Designing a minibinder for bile acid 7-alpha dehydratase

The target is bile acid 7-alpha dehydratase from Pseudomonadota.

Target sequence: MLDLEAIELIKQLKARYFRAIDTCNIEMLQGMLTEDVALSFKSPAYEFHVNGLGDALDFYRTSFTKTRLATHNGHTPEIEVDGNQATALWYLSYVFINLEDNTHMHGSAIYQDRYIKRGERWMIAETGYETLLETIQPLSEQLQITSRPIN

Starting minibinder: RFRFRFRVRFRLRLLLLLLRRLFRRLRRSKDEYDLREAARAFKKALRALRRSNPPPDDDDEWQVDIELDDEEGRIRFRLYNDNATITFNRRFRR

The predicted pose of the binder on its target:
């Protein structure tokens, strides 16, 4: 039988995850990740694997700042729930503007996540993606950023 | 082809900041000479930072492997310990 309540709660958890990283809210992120969380991010150019909450938070803290602007939109999940555990695939569309080196990046990726239920709360035990299509271009001098996630 | 292998102690946060500088330089590099200079500059920066700011004894120790294969037009940086692995790969044309 499909566990629709767990699926809905996991969808809301992942939505909060994206909002937390896009607004640079490390405290919010800390509440969603297990102490032994594992991160895995891959593209043809890089591969990044980290275990442990402290190092995971350091990754997010340094990746999304006042000068490293991102939006993450996850959609069309495929969620499998088995008791207190779940896995999911998420299609991701993202934009990343790096004001430090004036680049504008667009891309898509597939997240592969694992969740665990502790008490009444679902938490992220594993999360990461592999890129599908990613493009980088110079940030146009004529482009105006009229709104930012922070500041 | 050349290869550097060495160990350093850094917090992940500081290492990530250094890698951002390296990634920028690699993106600007067009040929084997530029990539060799980027690798040497990165190694020099790590050694200089360690001498000027010796880490606390409890900082993580990282194994650093840097390999440039000019015939394949490829450079790889691999930094790893028991808890983390960071790999950068860049292909270029000769």
């Amino acid at each position: 039988m499909l566990d629709l309540e767990a699926i809905e709660l996991i969808k809301q958890l992942k939505a909060r995850y994206f909002r937390a990283i896009d607004t640079c809210n490390i405290e919010m992120l800390q509440g969603m990740l297990t102490e032994d969380v594992a991160l895995s991010f891959k593209s043809p150019a890089y591969e990044f694997h980290v275990n442990g909450l402290g190092d995971a938070l350091d990754f997010y803290r340094t990746s999304f700042t006042k000068t490293r602007l991102a939006t993450h939109n996850g959609h069309t999940p495929e969620i499998e729930v088995d008791g207190n555990q779940a896995t999911a695939l998420w299609y991701l569309s993202y934009v990343f503007i790096n004001l430090e080196d004036n680049t504008h990046m667009h891309g898509s990726a597939i997240y592969q996540d694992r969740y665990i239920k502790r008490g009444e709360r679902w938490m992220i035990a594993e999360t990461g993606y592999e890129t599908l299509l990613e493009t980088i271009q110079p940030l146009s001098e004529q482009l105006q950023i009229t709104s930012r996630p922070i500041n | 082809r050349f290869r550097f292998r060495f160990r350093v102690r850094f917090r992940l946060r500081l290492l990530l900041l250094l890698l951002r500088r390296l990634f920028r330089r690699l993106r600007r590099s067009k040929d084997e000479y530029d990539l060799r200079e980027a690798a040497r500059a990165f190694k020099k920066a790590l050694r200089a930072l360690r001498r000027s700011n010796p880490p606390p004894d409890d900082d993580d120790e990282w194994q650093v492997d840097i390999e440039l294969d000019d015939e394949e037009g490829r450079i790889r940086f691999r930094l790893y310990n028991d808890n983390a692995t960071i790999t950068f790969n860049r292909r270029f044309r000769r």

All structures and binding effects described here are computed, and none has been measured in an experiment.

Does R24K weaken binding? No, predicted binding looks unaffected. In the binder's first helix, lysine rests against the target's D101 much as arginine does, and keeps the positive charge. The starting sequence remains the best design so far.

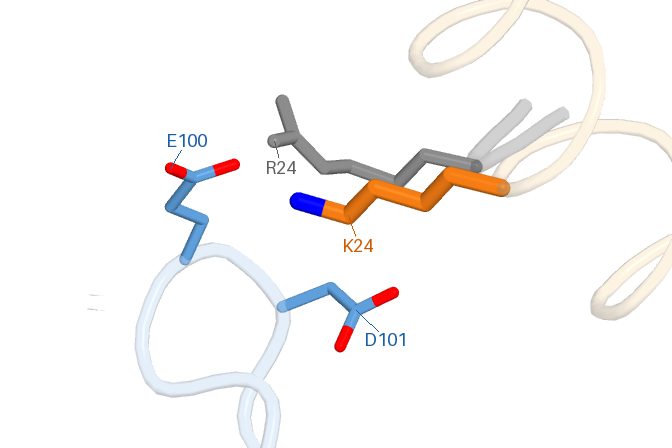
R24K beside target E100 and D101, with the old side chain in gray, the new one in orange and target residues in blue. Throughout, dashed lines are the polar contacts of just the one model drawn; the discussion ignores those that don't recur across predictions.

Gain, loss or no change from I86V+T87S? A predicted loss. Both positions lie in the binder's fourth strand, which pairs with a target strand. Valine still touches target F48, and serine keeps the backbone hydrogen bonding to target E47. Each side chain is a methyl group smaller, which may loosen the fit, but their effects cannot be separated.

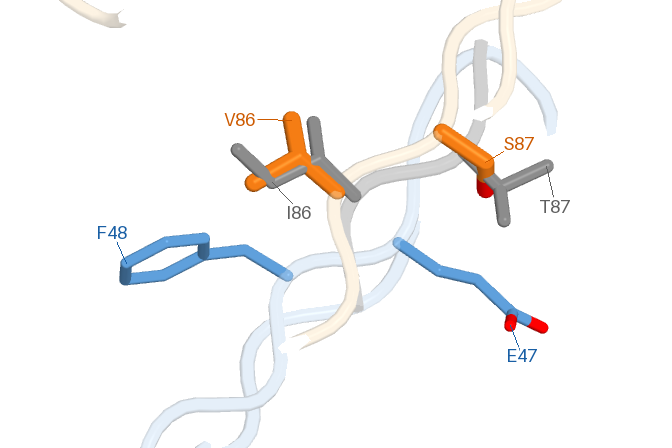
I86V+T87S with target E47 and F48.

Is the R27L variant a stronger binder than the best design so far? No, the prediction is about equivalent. On the first helix, R27 lies against target D101 and forms a salt bridge with it, whereas leucine makes no lasting contact. That bridge seems dispensable, and the substitution is not kept.

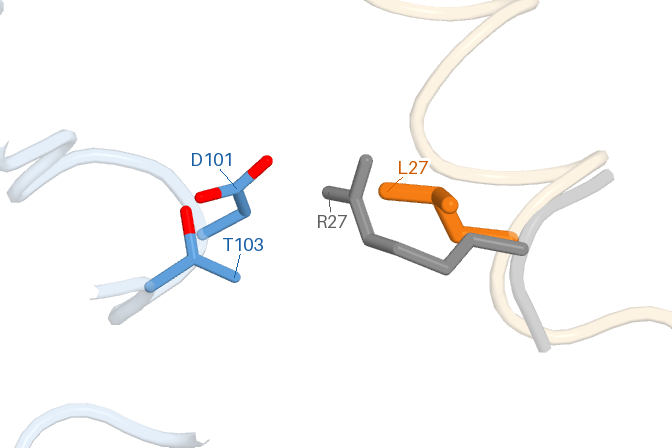
R27L near target D101 and T103.

Which word fits the R13E variant's binding, stronger or weaker? Much weaker, by prediction. R13, in the first helix, lies against target D58 and R61, despite sharing the latter's charge. Glutamate touches target T62 instead and puts a negative charge close to D58, while binder N83 loses a hydrogen bond to target N51. Repulsion from D58 and the lost packing probably outweigh any relief near R61.

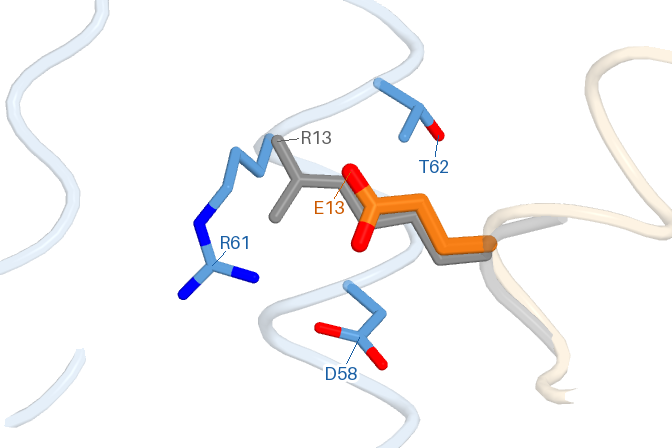
R13E among target D58, R61 and T62.

Would one expect L12W+R20I to bind less well than the best design so far? Yes, far weaker binding is expected. In the first helix, L12 sits against target D55, while R20 hydrogen-bonds to the backbone of target T62, touches target R68 and forms a salt bridge with target E100. The variant has no reliable modeled placement on the target. The bulky tryptophan, the branched isoleucine or both could be responsible.

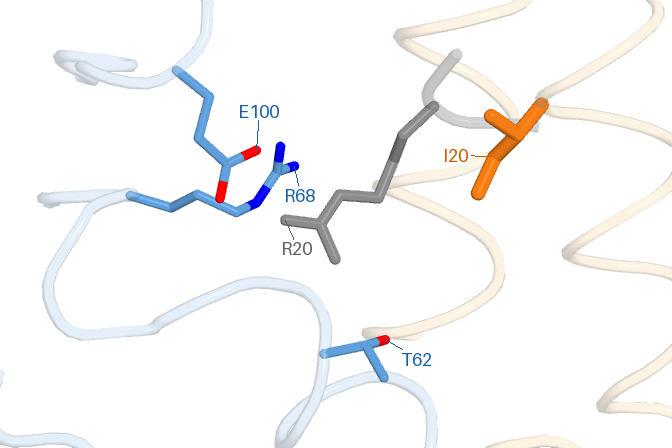
R20I laid onto the earlier design's pose, with target T62, R68 and E100.

Does N83D weaken binding? Yes, it is predicted to. N83 sits in the loop before the fourth strand, where its backbone bonds to both the backbone and the side chain of target N51. With aspartate, only the backbone pairing survives. A new hydrogen bond from binder T87 to the backbone of target E47 apparently does not compensate.

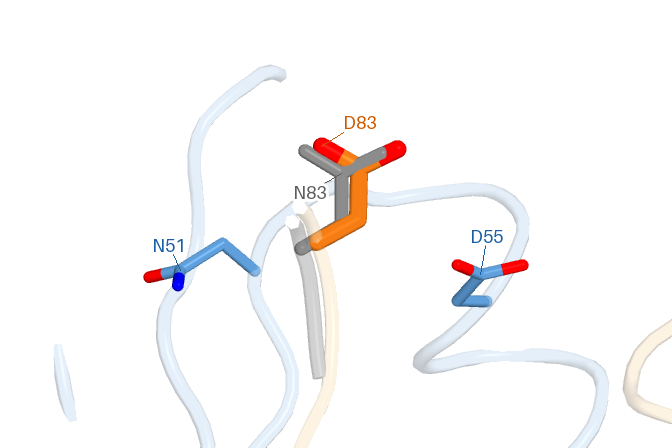
N83D with target N51 and D55.

Gain, loss or no change from R20F? A predicted gain. Phenylalanine gives up the hydrogen bond to target T62 and the salt bridge to target E100, but it also removes a positive charge from beside target R68. Its ring lies against target T62, S63 and R68. More of the helix engages too: binder L16 meets target F59, L17 meets T62, and F23 meets A45. A flat, neutral ring seems to let the helix settle onto this surface, and the variant becomes the best design so far.

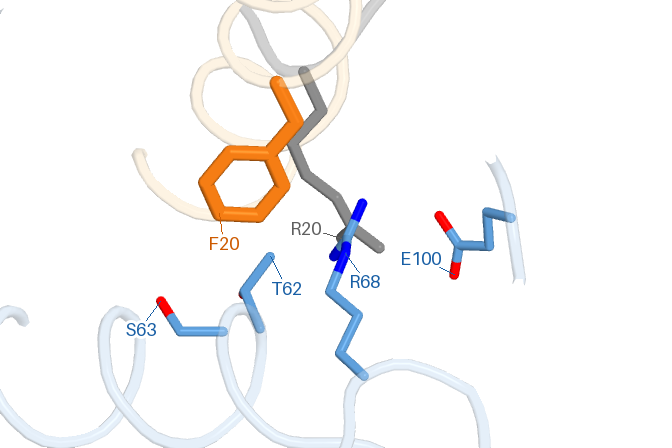
R20F with target T62, S63, R68 and E100.

Is the T85R variant a stronger binder than the best design so far? Yes, it is modeled as stronger. Threonine in the fourth strand pairs with target H49 through the backbone. Arginine preserves that pairing, lies along H49, hydrogen-bonds to it and reaches target E47 for a salt bridge. Its length and charge appear to suit these neighboring side chains, so T85R is carried forward with R20F.

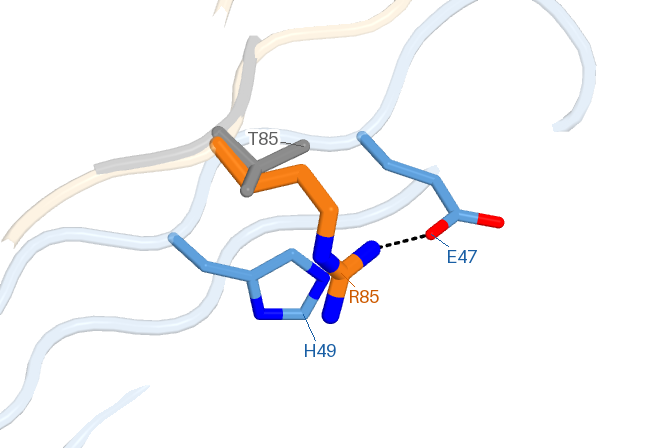
T85R beside target E47 and H49.

For N83A+I86E, is the word stronger or weaker? The prediction is far weaker. N83 bonds to target N51 and I86 rests on target F48, but the variant cannot be placed on the target with confidence. Putting a charged glutamate against an aromatic ring is a plausible cause, although the alanine may contribute.

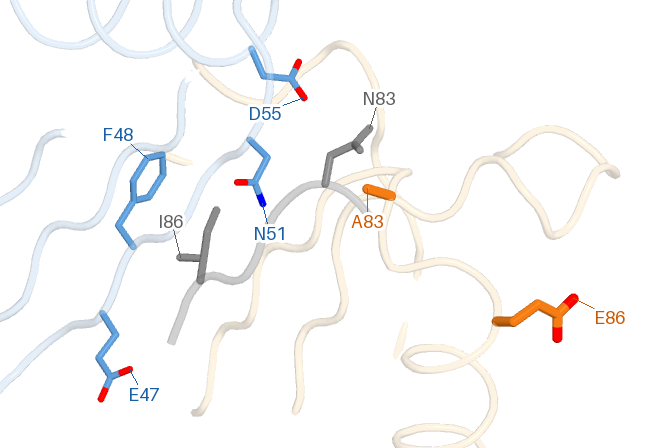
N83A+I86E laid onto the earlier design's pose, with target E47, F48, N51 and D55.

Would one expect T87K to bind less well than the best design so far? Yes, weaker binding is expected. Lysine keeps the strand's backbone pairing with target E47 and leans on that residue. However, binder R85 loses its salt bridge to E47, and binder R28 loses a hydrogen bond to the backbone of target D101. A long side chain here may disturb its neighbors more than it helps.

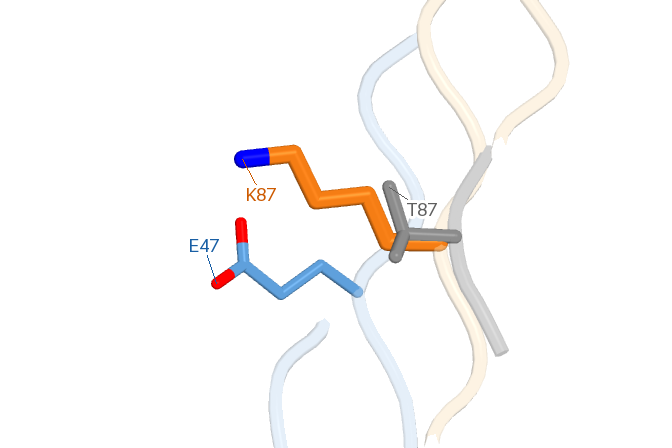
T87K next to target E47.

Does I86F weaken binding? Yes, sharply in the prediction. Isoleucine in the fourth strand sits against target F48, while the phenylalanine variant yields no trustworthy arrangement of the complex. The larger ring may not fit among its present neighbors, though there are no dependable contacts to confirm this.

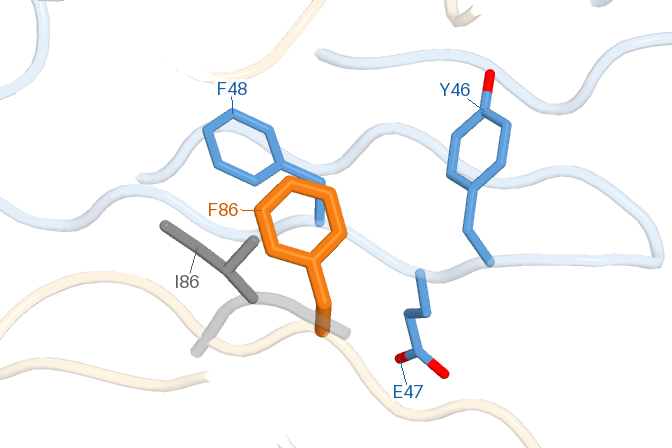
I86F with target Y46, E47 and F48.

Gain, loss or no change from F20Y? A predicted loss. Tyrosine covers the same target residues as phenylalanine, T62, S63 and R68, and adds a hydrogen bond to S63. The contacts alone do not explain the decline, but the hydroxyl may give up more by leaving water than it recovers from that bond.

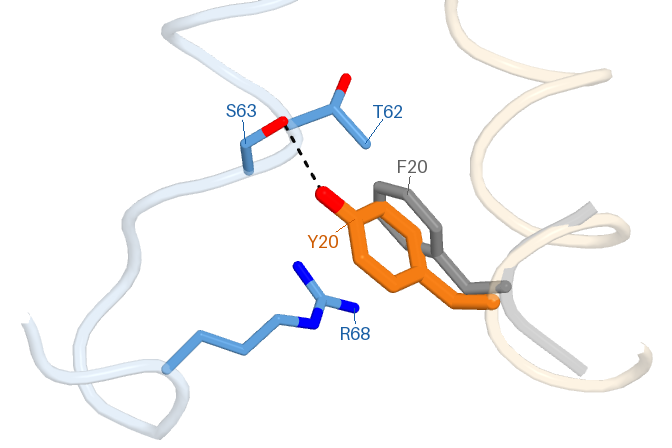
F20Y against target T62, S63 and R68.

Is the T87R variant a stronger binder than the best design so far? No, it is modeled as weaker. Arginine keeps the backbone pairing with target E47 and adds packing and a salt bridge there. Contacts shift elsewhere, with some gains, but binder L16 leaves target F59 and binder F20 leaves target S63. As with lysine, a long, positive side chain at 87 seems to unsettle other parts of the interface.

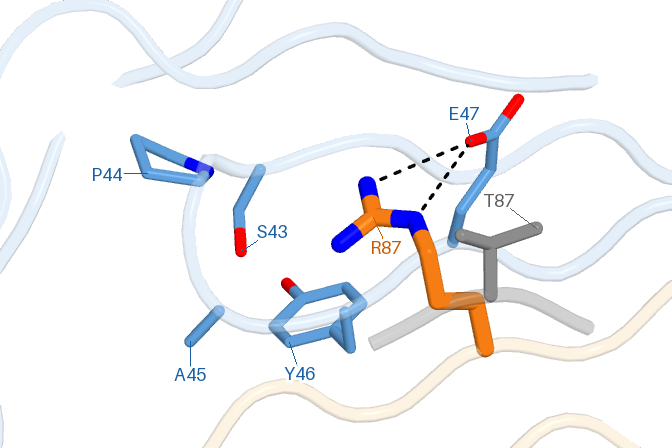
T87R alongside target S43, P44, A45, Y46 and E47.

Stronger or weaker: which describes I86F+F88L? Stronger, by prediction. In the fourth strand, F86 now touches target V50 as well as F48, and L88 touches target F48 as well as Y46. Binder R24 also gains a salt bridge to target D101. Since I86F alone fares so poorly in the same background, the ring evidently depends on the change at 88. These side chains point to the same face of the strand, so shrinking one may make room for the other. F88L is not tested alone, and the pair joins the best design so far.

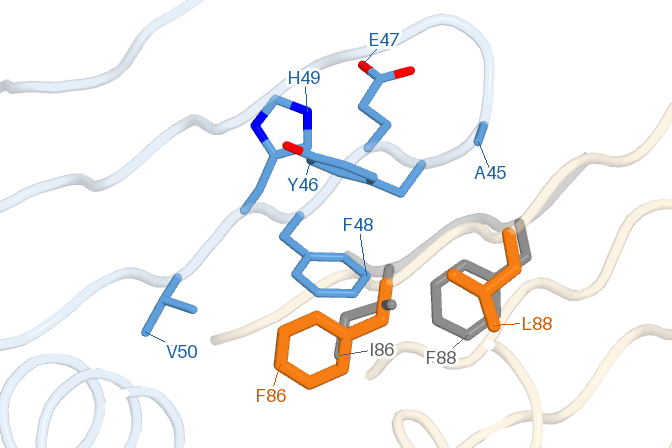
I86F+F88L along the target stretch from A45 to V50.

Would one expect A84L to bind less well than the best design so far? Yes, much weaker binding is expected. Alanine, at the start of the fourth strand, rests against target V50. Leucine reaches target F48 as well, but binder F23 loses its contact with target A45. The added bulk may wedge into an already filled space and shift the helix.

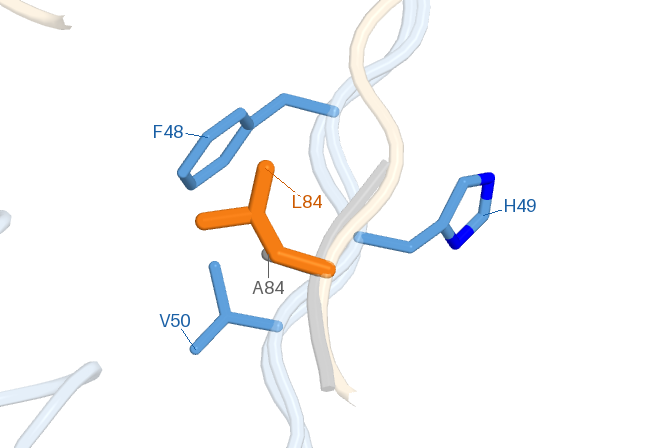
A84L with target F48, H49 and V50.

Does V8I+L14A weaken binding? Yes, according to the model. Position 8 is in the binder's first strand and 14 is in its first helix, and neither makes lasting contact with the target before or after. Binder R24 loses its salt bridge to target D101. An indirect effect through the binder's own packing is possible, but the contacts give no clear explanation.

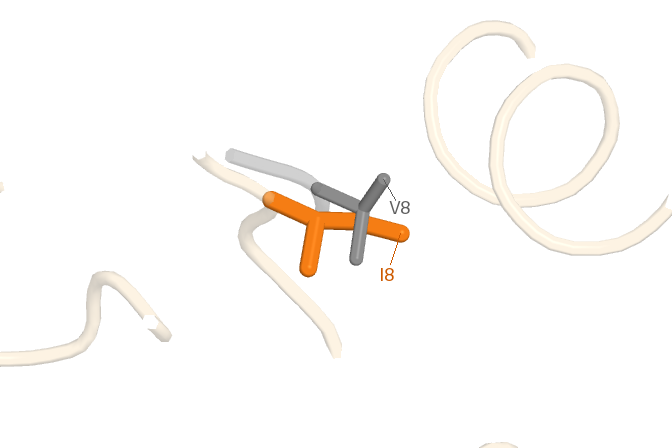
V8I, with no target residue close enough to be drawn.

The best design overall carries R20F+T85R+I86F+F88L. It is predicted to bind far better than the starting design, and its interface is modeled with confidence.

Final minibinder: RFRFRFRVRFRLRLLLLLLFRLFRRLRRSKDEYDLREAARAFKKALRALRRSNPPPDDDDEWQVDIELDDEEGRIRFRLYNDNARFTLNRRFRR

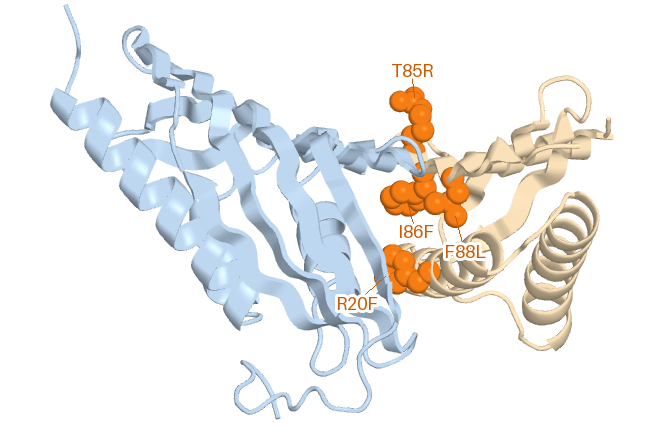
The whole final complex, with the target in pale blue, the binder in pale orange and the side chains that differ from the start as orange spheres.

The predictions favor a binder that pairs a strand with the target's A45 to N51 stretch and lays a helix across its D55 to S63 surface. On the strand, they favor hydrophobic side chains of matched sizes facing target Y46, F48 and V50: a small alanine at 84, and phenylalanine at 86 together with leucine at 88. Arginine suits 85, lying along target H49, although its salt bridge to E47 is absent from the final model. Threonine is preferred at 87, and asparagine at 83 beside target N51.

On the helix, the predictions favor phenylalanine at 20 against target T62, S63 and R68, supported by leucines at 16 and 17, and arginine at 13 near target D58. Positions 24 and 27, by target D101, appear more forgiving. They disfavor acidic residues at 13 and 83, a ring hydroxyl at 20, long positive side chains at 87, extra bulk at 84, and phenylalanines at both 86 and 88.